Mutational analysis of a nanobody designed against a dinitrogenase cofactor biosynthesis domain

The target is a dinitrogenase iron-molybdenum cofactor biosynthesis domain-containing protein from the TACK group.

Target sequence: MPIRVAVATDDGKSLYDKLFHSAKFFAIYDILGKSPTKVEMRVNTRRESKSAASVLEILRDCEVLIAKRFDSKLKELVEARGIITVETTKDDVESAVLEVAENISRLSE

Starting nanobody, numbered sequentially rather than by an antibody scheme: QLQLVESGGGLVQAGGSMRLSCAASRNIEGDHIGWHRQAPGKQRELVAKISLGMIYYADSVKGRFTISRDNTKNTVYLQMNSLKVEDTAVYYCAAYNPAYEEVYWGQGTQVTVSS

Structure prediction before any mutation:
């Protein structure tokens, strides 16, 4: 069962430098074992919403969210759902996803 | 509608072990199940999670706590070893099914670790 991951980005290559929910796009990766695969780029249709939590409507299938920073209220809400937030120091999307892939424990087959 | 009932909490000495159980009123195989804890005066924190795709542990409990599930009993467990005083908290289980878009919480069970 792959783990679906969303990364906040404006260009698909670099980490967005502000709060997760205000990025233009989310780069979606599936991690199977320790191997990430890019699935798609999603447009953040909730970018201008007054509610940071509205981004969850387009990320319901994601179990891990990656950004440099998260709004504290959003972080609280997603963690209640068992969604993992990762605050990364990486500047590159693929490096951040790989870091997460190396740190995730998986259920045995 | 989903009911979750935690059990297994109590008083334990530092260095001891304890197993918490979260019994669900239905099959929860497709749910994301988390164990959270809230110490007095602190924010509730996610300490362990199990889903079909992953297991997660917070850094503060990694290597000491183990989450597992028994789908035939609709129950999720948290085995807590090498307990420390700072593990003292009310422990809650929570279930989230993306199809229902709601989080269900248990009532909580107190864990007290004495030195």
């Amino acid at each position: 069962m792959p783990i679906r991951v969303a990364v906040a980005t404006d260009d698909g290559k670099s980490l967005y430098d502000k709060l997760f929910h205000s990025a233009k796009f989310f780069a979606i990766y599936d991690i199977l074992g320790k191997s990430p695969t890019k699935v798609e780029m999603r447009v953040n249709t909730r970018r201008e919403s007054k509610s940071a939590a509205s981004v969850l409507e387009i990320l319901r299938d994601c179990e891990v969210l990656i950004a440099k920073r998260f709004d504290s209220k959003l972080k609280e809400l997603v963690e209640a759902r068992g969604i993992i937030t990762v605050e990364t120091t990486k500047d590159d999307v693929e490096s951040a996803v790989l870091e997460v892939a190396e740190n995730i424990s998986r259920l045995s087959e | 509608q989903l009911q979750l009932v935690e059990s297994g909490g109590g008083l334990v000495q530092a260095g001891g072990s304890m197993r918490l159980s979260c019994a669900a009123s239905r099959n929860i195989e497709g749910d994301h199940i988390g164990w959270h804890r809230q110490a007095p005066g602190k924010q509730r924190e996610l300490v362990a999670k199990i889903s079909l795709g992953m297991i997660y542990y917070a850094d503060s409990v990694k290597g000491r706590f183990t989450i597992s599930r028994d789908n035939t009993k609709n129950t999720v467990y948290l085995q807590m070893n090498s307990l420390k005083v700072e593990d003292t908290a009310v422990y809650y289980c929570a279930a989230y099914n993306p199809a229902y878009e709601e989080v269900y919480w248990g009532q909580g069970t107190q864990v007290t670790v004495s030195s």

All structures and binding changes described here are computed predictions, not measurements.

Should Leu52 to Ile be adopted in the binder's CDR2, the target is predicted to be held more weakly. Leu52 grazes target Met1 and Leu107, whereas isoleucine, which branches closer to the backbone, reaches only Leu107. Nearby, binder Met54 loses its packing against target Val64, which may account for the decline. The starting design remains the template, the best design so far and the one on which the next variant is built.

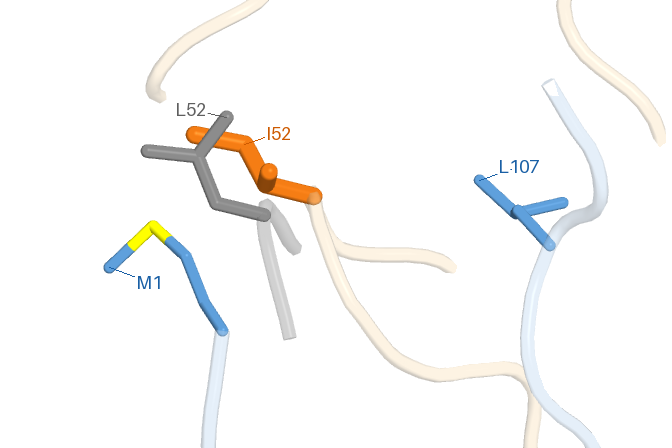
Leu52 to Ile, with the old side chain in gray, the new one in orange, and target Met1 and Leu107 in blue. Dashes in these pictures mark polar contacts in a single prediction; the text goes by what most predictions agree on, which may be fewer bonds.

If the binder undergoes Met54 to Ala in CDR2 and Tyr96 to Gln in CDR3, the complex is expected to form far less readily. In the template, Met54 lies against target Ile3, Glu63, Val64 and Ile84, and Tyr96 against target Arg81. The variant cannot be placed reliably on the target. Both mutations remove nonpolar surface, but their effects cannot be separated.

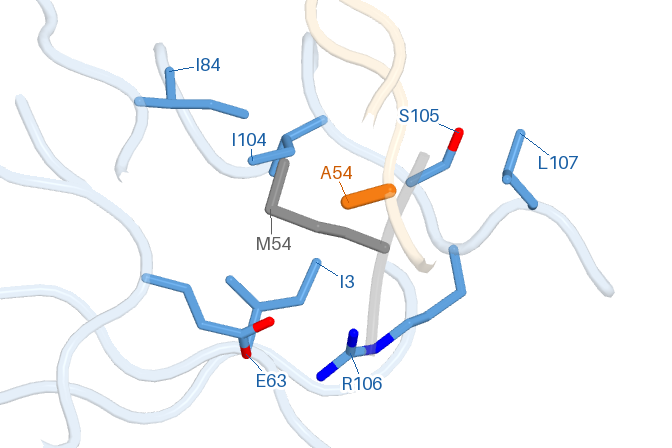
Met54 to Ala, with target residues including Ile3, Glu63 and Ile84.

The Met54 to Leu variant seems, as modelled, to bind less strongly than the template. Its binding geometry is uncertain, so no contacts can be assigned to leucine. Because leucine is also hydrophobic, the largely nonpolar target patch around Ile3 and Val64 may need the reach and flexibility of unbranched methionine.

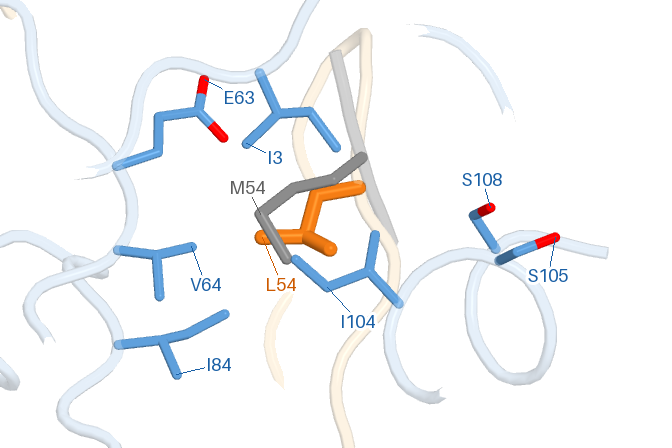
Met54 to Leu, with target residues including Ile3, Glu63, Val64 and Ile84.

In terms of predicted binding, Glu101 to Asp in CDR3 makes the binder far superior to the template. Glutamate packs against target Arg60 and forms a salt bridge with it. Aspartate, one methylene shorter, keeps that packing but pairs its charge with target Arg81, while binder His32 gains a hydrogen bond to target Glu63. Engaging both arginines plausibly seats the loop better. This variant becomes the template.

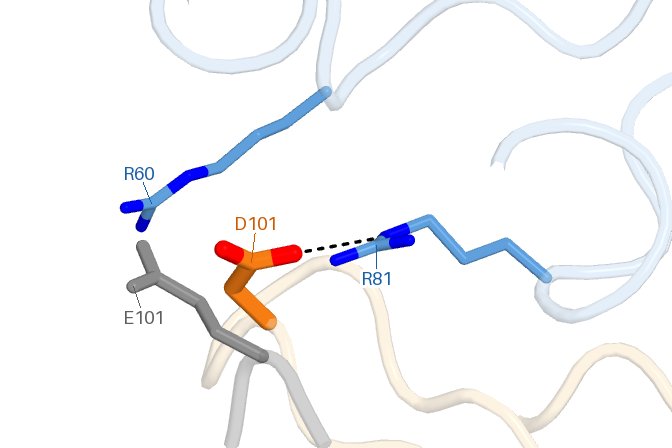
Glu101 to Asp, with target Arg60 and Arg81.

Lys49 to His in CDR2, together with Asp101 to Tyr, is predicted to strongly disfavor complex formation. Lys49 forms a salt bridge with target Glu63 and a hydrogen bond to the backbone of target Gly82. Histidine retains the packing on target Gly82 and Ile84, but its only polar contact is a hydrogen bond to Glu63. Tyr101 rests on target Arg60 without bridging to Arg81. Binder His32 also loses its bond to Glu63, and binder His36 its contact with target Ala80. Removing two salt bridges at once is a likely cause.

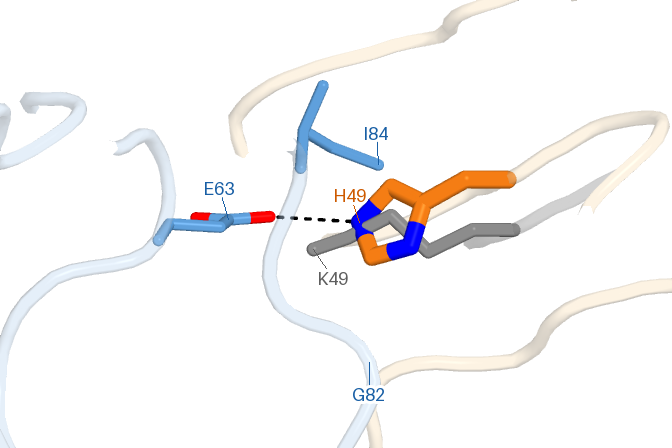
Lys49 to His, with target Glu63, Gly82 and Ile84.

For Leu52 to Trp, the direction of predicted binding is downward. The indole packs against target Met1, which leucine only brushes, but the light contact with target Leu107 disappears, as does the hydrogen bond from binder His32 to target Glu63. Added bulk at this edge apparently brings no net benefit.

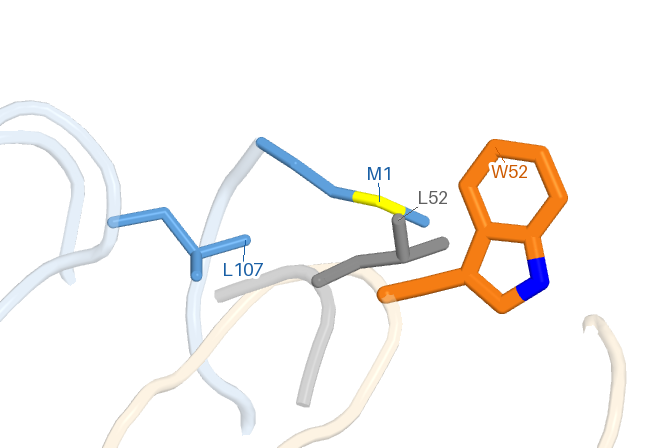
Leu52 to Trp, with target Met1 and Leu107.

Should Ile50 to Phe be adopted in CDR2, the target is expected to be held much more weakly. Ile50 sits against target Leu107, and the variant has no dependable bound arrangement. The larger, rigid ring may not fit the space that isoleucine fills, though there are no contacts to confirm this.

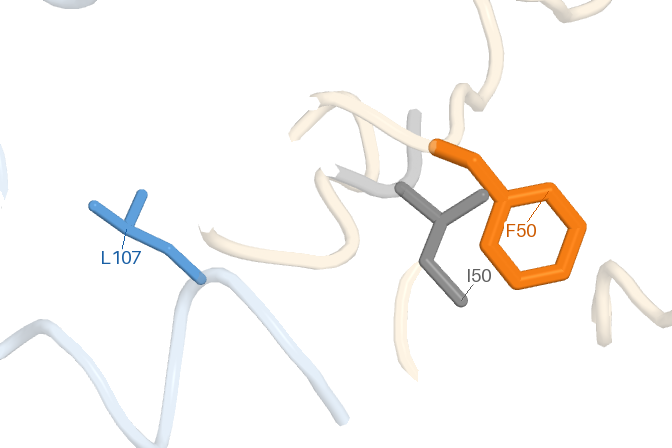
Ile50 to Phe, with target Leu107.

If the binder undergoes Tyr96 to Asp, the complex is predicted to form far less readily. Tyrosine offers a broad surface to the long side chain of target Arg81, whereas the aspartate variant finds no convincing position on the target. A small acid seems a poor substitute for the ring, even beside a positive charge.

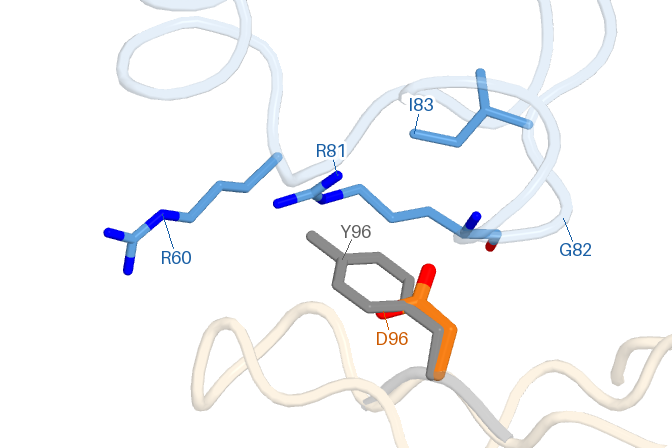
Tyr96 to Asp laid onto the template's pose, with target Arg60, Arg81, Gly82 and Ile83.

The variant combining Lys49 to Tyr and Leu52 to Val appears in the prediction to bind much less strongly than the template. Tyr49 hydrogen bonds to target Glu63 and the Gly82 backbone but cannot form lysine's salt bridge, and Val52 only skims target Leu107. Elsewhere, binder His36 moves from target Ala80 to Glu79 and binder Gln43 meets target Ser72, while binder His32 loses its bond to Glu63 and binder Asp101 its packing on target Arg60. The missing charge may matter, although neither mutation is isolated.

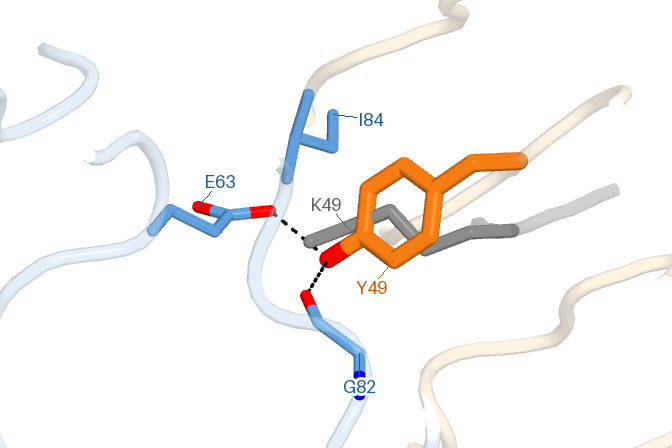
Lys49 to Tyr, with target Glu63, Gly82 and Ile84.

In terms of modelled binding, Ile55 to Arg with Tyr56 to Leu, both in CDR2, makes the binder far inferior to the template. Ile55 contacts target Leu107 and shares a backbone hydrogen bond with target Ser105, while Tyr56 covers target Ile84. The variant's placement is unresolved. Either a new charge or a lost ring could be unsuited to this nonpolar surface.

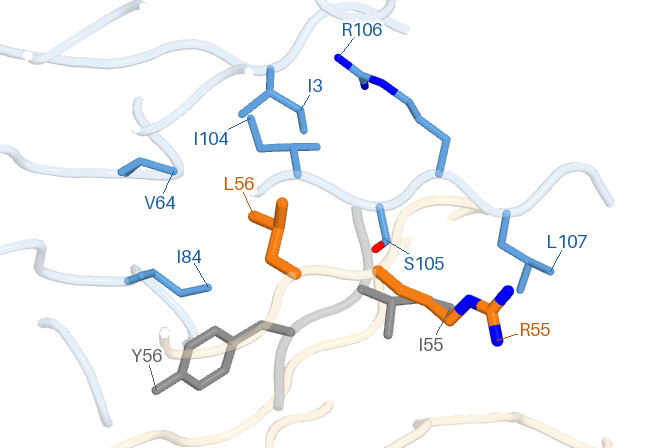
Ile55 to Arg and Tyr56 to Leu, with target residues including Ile84, Ser105 and Leu107.

Ile55 to Tyr, together with Val103 to Leu in CDR3, is predicted to favor complex formation. Tyr55 still packs against target Leu107, although the backbone bond to target Ser105 is gone. Val103 contacts only target Arg81 in the template, and the longer leucine spans both Ala80 and Arg81. Wider coverage of this target helix may help, but the gain belongs to the pair. Both mutations enter the template.

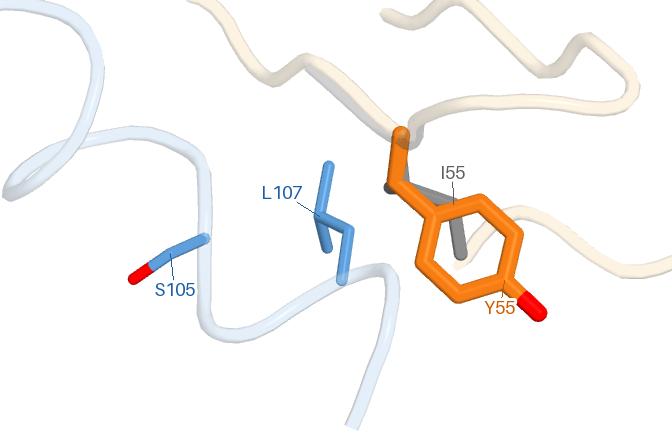
Ile55 to Tyr, with target Ser105 and Leu107.

For Tyr56 to Phe with Asp101 to Tyr, predicted binding moves sharply downward. No trustworthy geometry emerges for the complex. Phenylalanine preserves the ring that lies on target Ile84, whereas tyrosine removes the charge that pairs with target Arg81. The latter is the more drastic chemical change, though this variant alone cannot assign the loss.

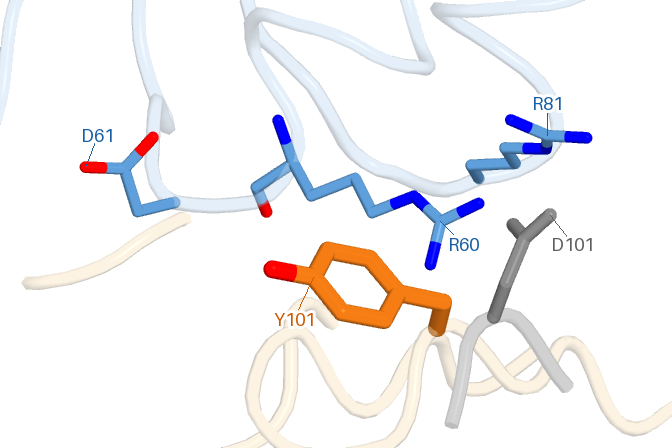
Asp101 to Tyr, with target Arg60, Asp61 and Arg81.

Should Met54 to Leu and the CDR3 mutation Pro98 to Glu be adopted, the target is predicted to be held far more weakly. In the current template, Met54 contacts target Ile3, Glu63, Val64 and Ile104, and Pro98 lightly touches target Arg60. The variant's own contacts cannot be established. Leu54 is already unfavorable alone in the starting design, and losing proline's constraint on the loop may add to the cost.

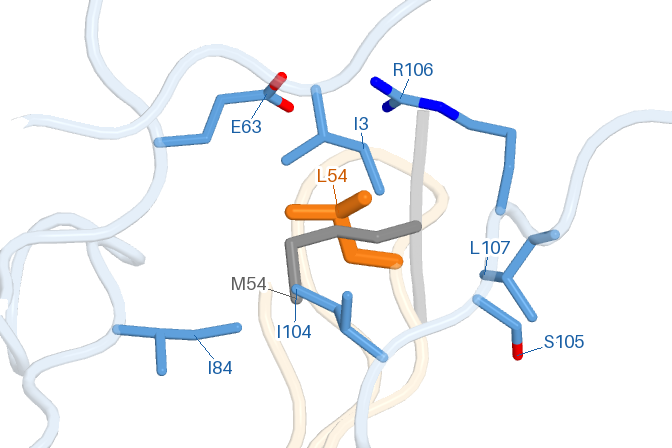
Met54 to Leu, with target residues including Ile3, Glu63 and Ile104.

If the binder undergoes Gly53 to Val and Tyr55 to Ile in CDR2, the complex is expected to form more readily. Glycine, lacking a side chain, scarcely reaches target Met1, Ile3 and Glu63, while valine packs against Met1 and Ile3. The restored Ile55 only grazes target Leu107, and binder His32 gains a hydrogen bond to the backbone of target Arg81. Filling the nonpolar gap at position 53 is a plausible explanation, though it is not tested alone. Both mutations are carried forward.

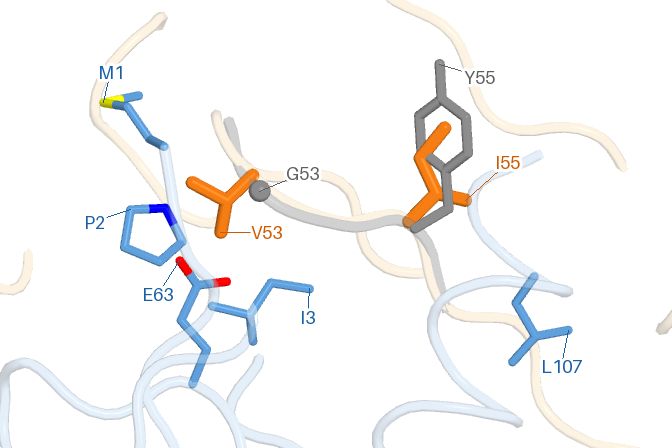
Gly53 to Val and Tyr55 to Ile, with target Met1, Pro2, Ile3, Glu63 and Leu107.

The Pro98 to Arg variant seems, as modelled, to bind far less strongly than the template. Arginine replaces a marginal contact with target Arg60 by a salt bridge to target Glu63. However, target Arg81 loses both its salt bridge to binder Asp101 and its backbone bond to binder His32. The new ion pair apparently fails to compensate, and proline may again be needed to shape the loop.

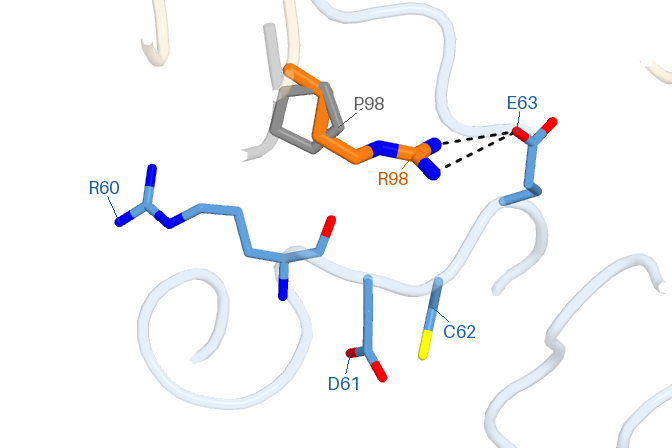
Pro98 to Arg, with target Arg60, Asp61, Cys62 and Glu63.

In terms of predicted binding, His32 to Ser in CDR1 makes the binder inferior to the template. Histidine lies against target Glu63 and bonds to the backbone of target Arg81. Serine seems too short for either role and makes only glancing contact with target Arg81 and Gly82. New packing between binder Val53 and Glu63 does not make up the difference.

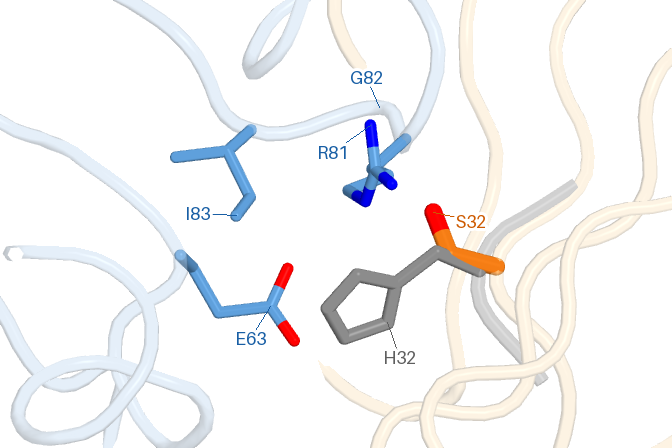
His32 to Ser, with target Glu63, Arg81, Gly82 and Ile83.

Tyr56 to Leu, together with Tyr96 to Arg, is predicted to strongly disfavor complex formation. The rings that cover target Ile84 and Arg81 are both removed, and the variant settles into no well-defined binding mode. Arg96 might also be repelled by target Arg81, but the share of each mutation is unknown.

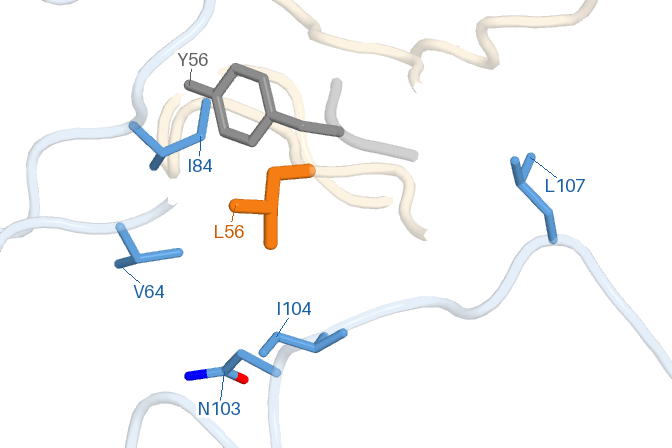
Tyr56 to Leu, with target residues including Val64, Ile84 and Ile104.

For Tyr56 to Phe with Tyr100 to Phe in CDR3, predicted binding shows essentially no change, and the template is retained. Phe56 packs against target Ile84 as tyrosine does, and residue 100 stays at the fringe of target Arg60. Both hydroxyl groups appear dispensable. This points to Asp101 to Tyr as the likelier liability in its earlier pairing with Phe56, although the templates differ.

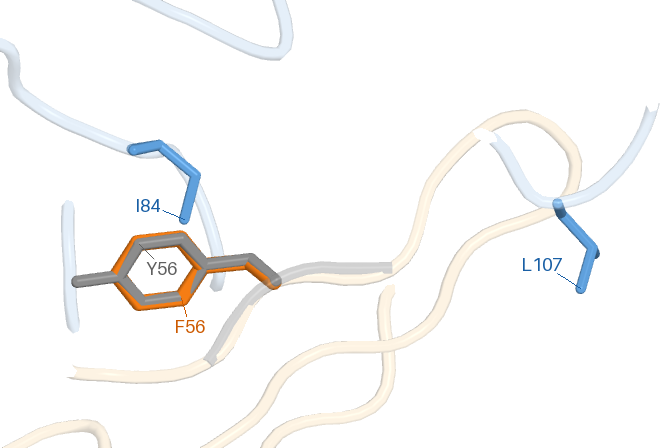
Tyr56 to Phe, with target Ile84 and Leu107.

Should Leu52 to Phe and Tyr96 to Thr be adopted, the target is expected to be held much more weakly. Residue 52 exchanges a faint contact with target Met1 for one with Leu107, and Thr96 still meets target Arg81. Binder Gln43 gains contacts with target Ser72 and Glu76, but binder His32 and Ser51 lose their hydrogen bonds to the target, and binder Val53 leaves target Ile3. Together the mutations seem to shift the binder into a less favorable position.

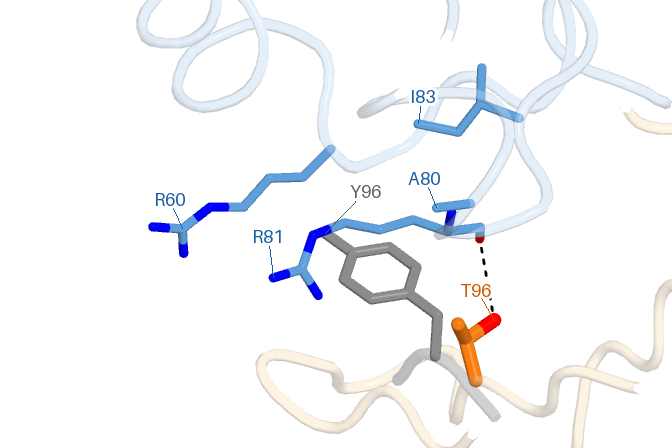
Tyr96 to Thr, with target Arg60, Ala80, Arg81 and Ile83.

The best design overall carries Gly53 to Val, Glu101 to Asp and Val103 to Leu, with position 55 back at isoleucine. It is predicted to bind far better than the starting design, and its interface is modelled with confidence.

Final sequence: QLQLVESGGGLVQAGGSMRLSCAASRNIEGDHIGWHRQAPGKQRELVAKISLVMIYYADSVKGRFTISRDNTKNTVYLQMNSLKVEDTAVYYCAAYNPAYDELYWGQGTQVTVSS

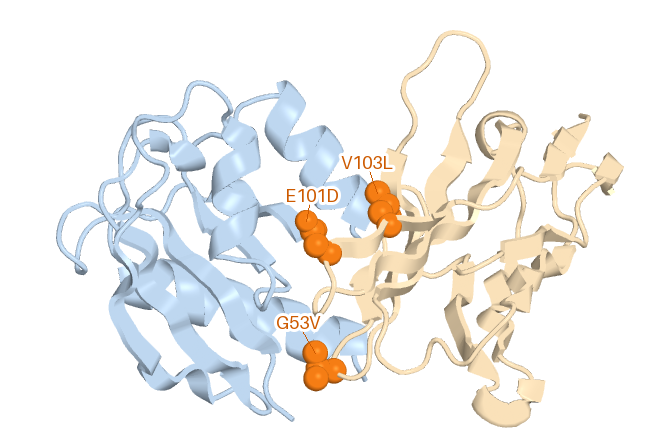
The final complex, with the target in pale blue, the binder in pale orange, and side chains that differ from the start as orange spheres.

The predictions favor a binder that engages target Glu63 and Arg81 from several sides. Glu63 takes a salt bridge from binder Lys49, a hydrogen bond from Ser51 and packing from His32, which also bonds to the Arg81 backbone. Arg81 is best served by a short acid at binder position 101, the one mutation to give a large predicted gain alone, and by tyrosine at 96. Binder Leu103 and the framework residues His36, Leu46 and Trp105 cover the target helix from Glu79 to Arg81.

On the target's nonpolar surface, the predictions favor flexible methionine at binder position 54 against target Ile3, Val64 and Ile104, and tyrosine or phenylalanine at 56 over target Ile84. Binder Val53, against target Met1 and Ile3, is supported only as part of a pair, as is Leu103. The predictions argue against replacing binder Ile50 with phenylalanine, shortening His32, or exchanging Leu52, Met54, Tyr96 or Pro98 for the residues tried, and every variant lacking the charge at 49 or 101 fares poorly. A new contact, even a salt bridge, is not favored when it displaces the polar network around target Glu63 and Arg81.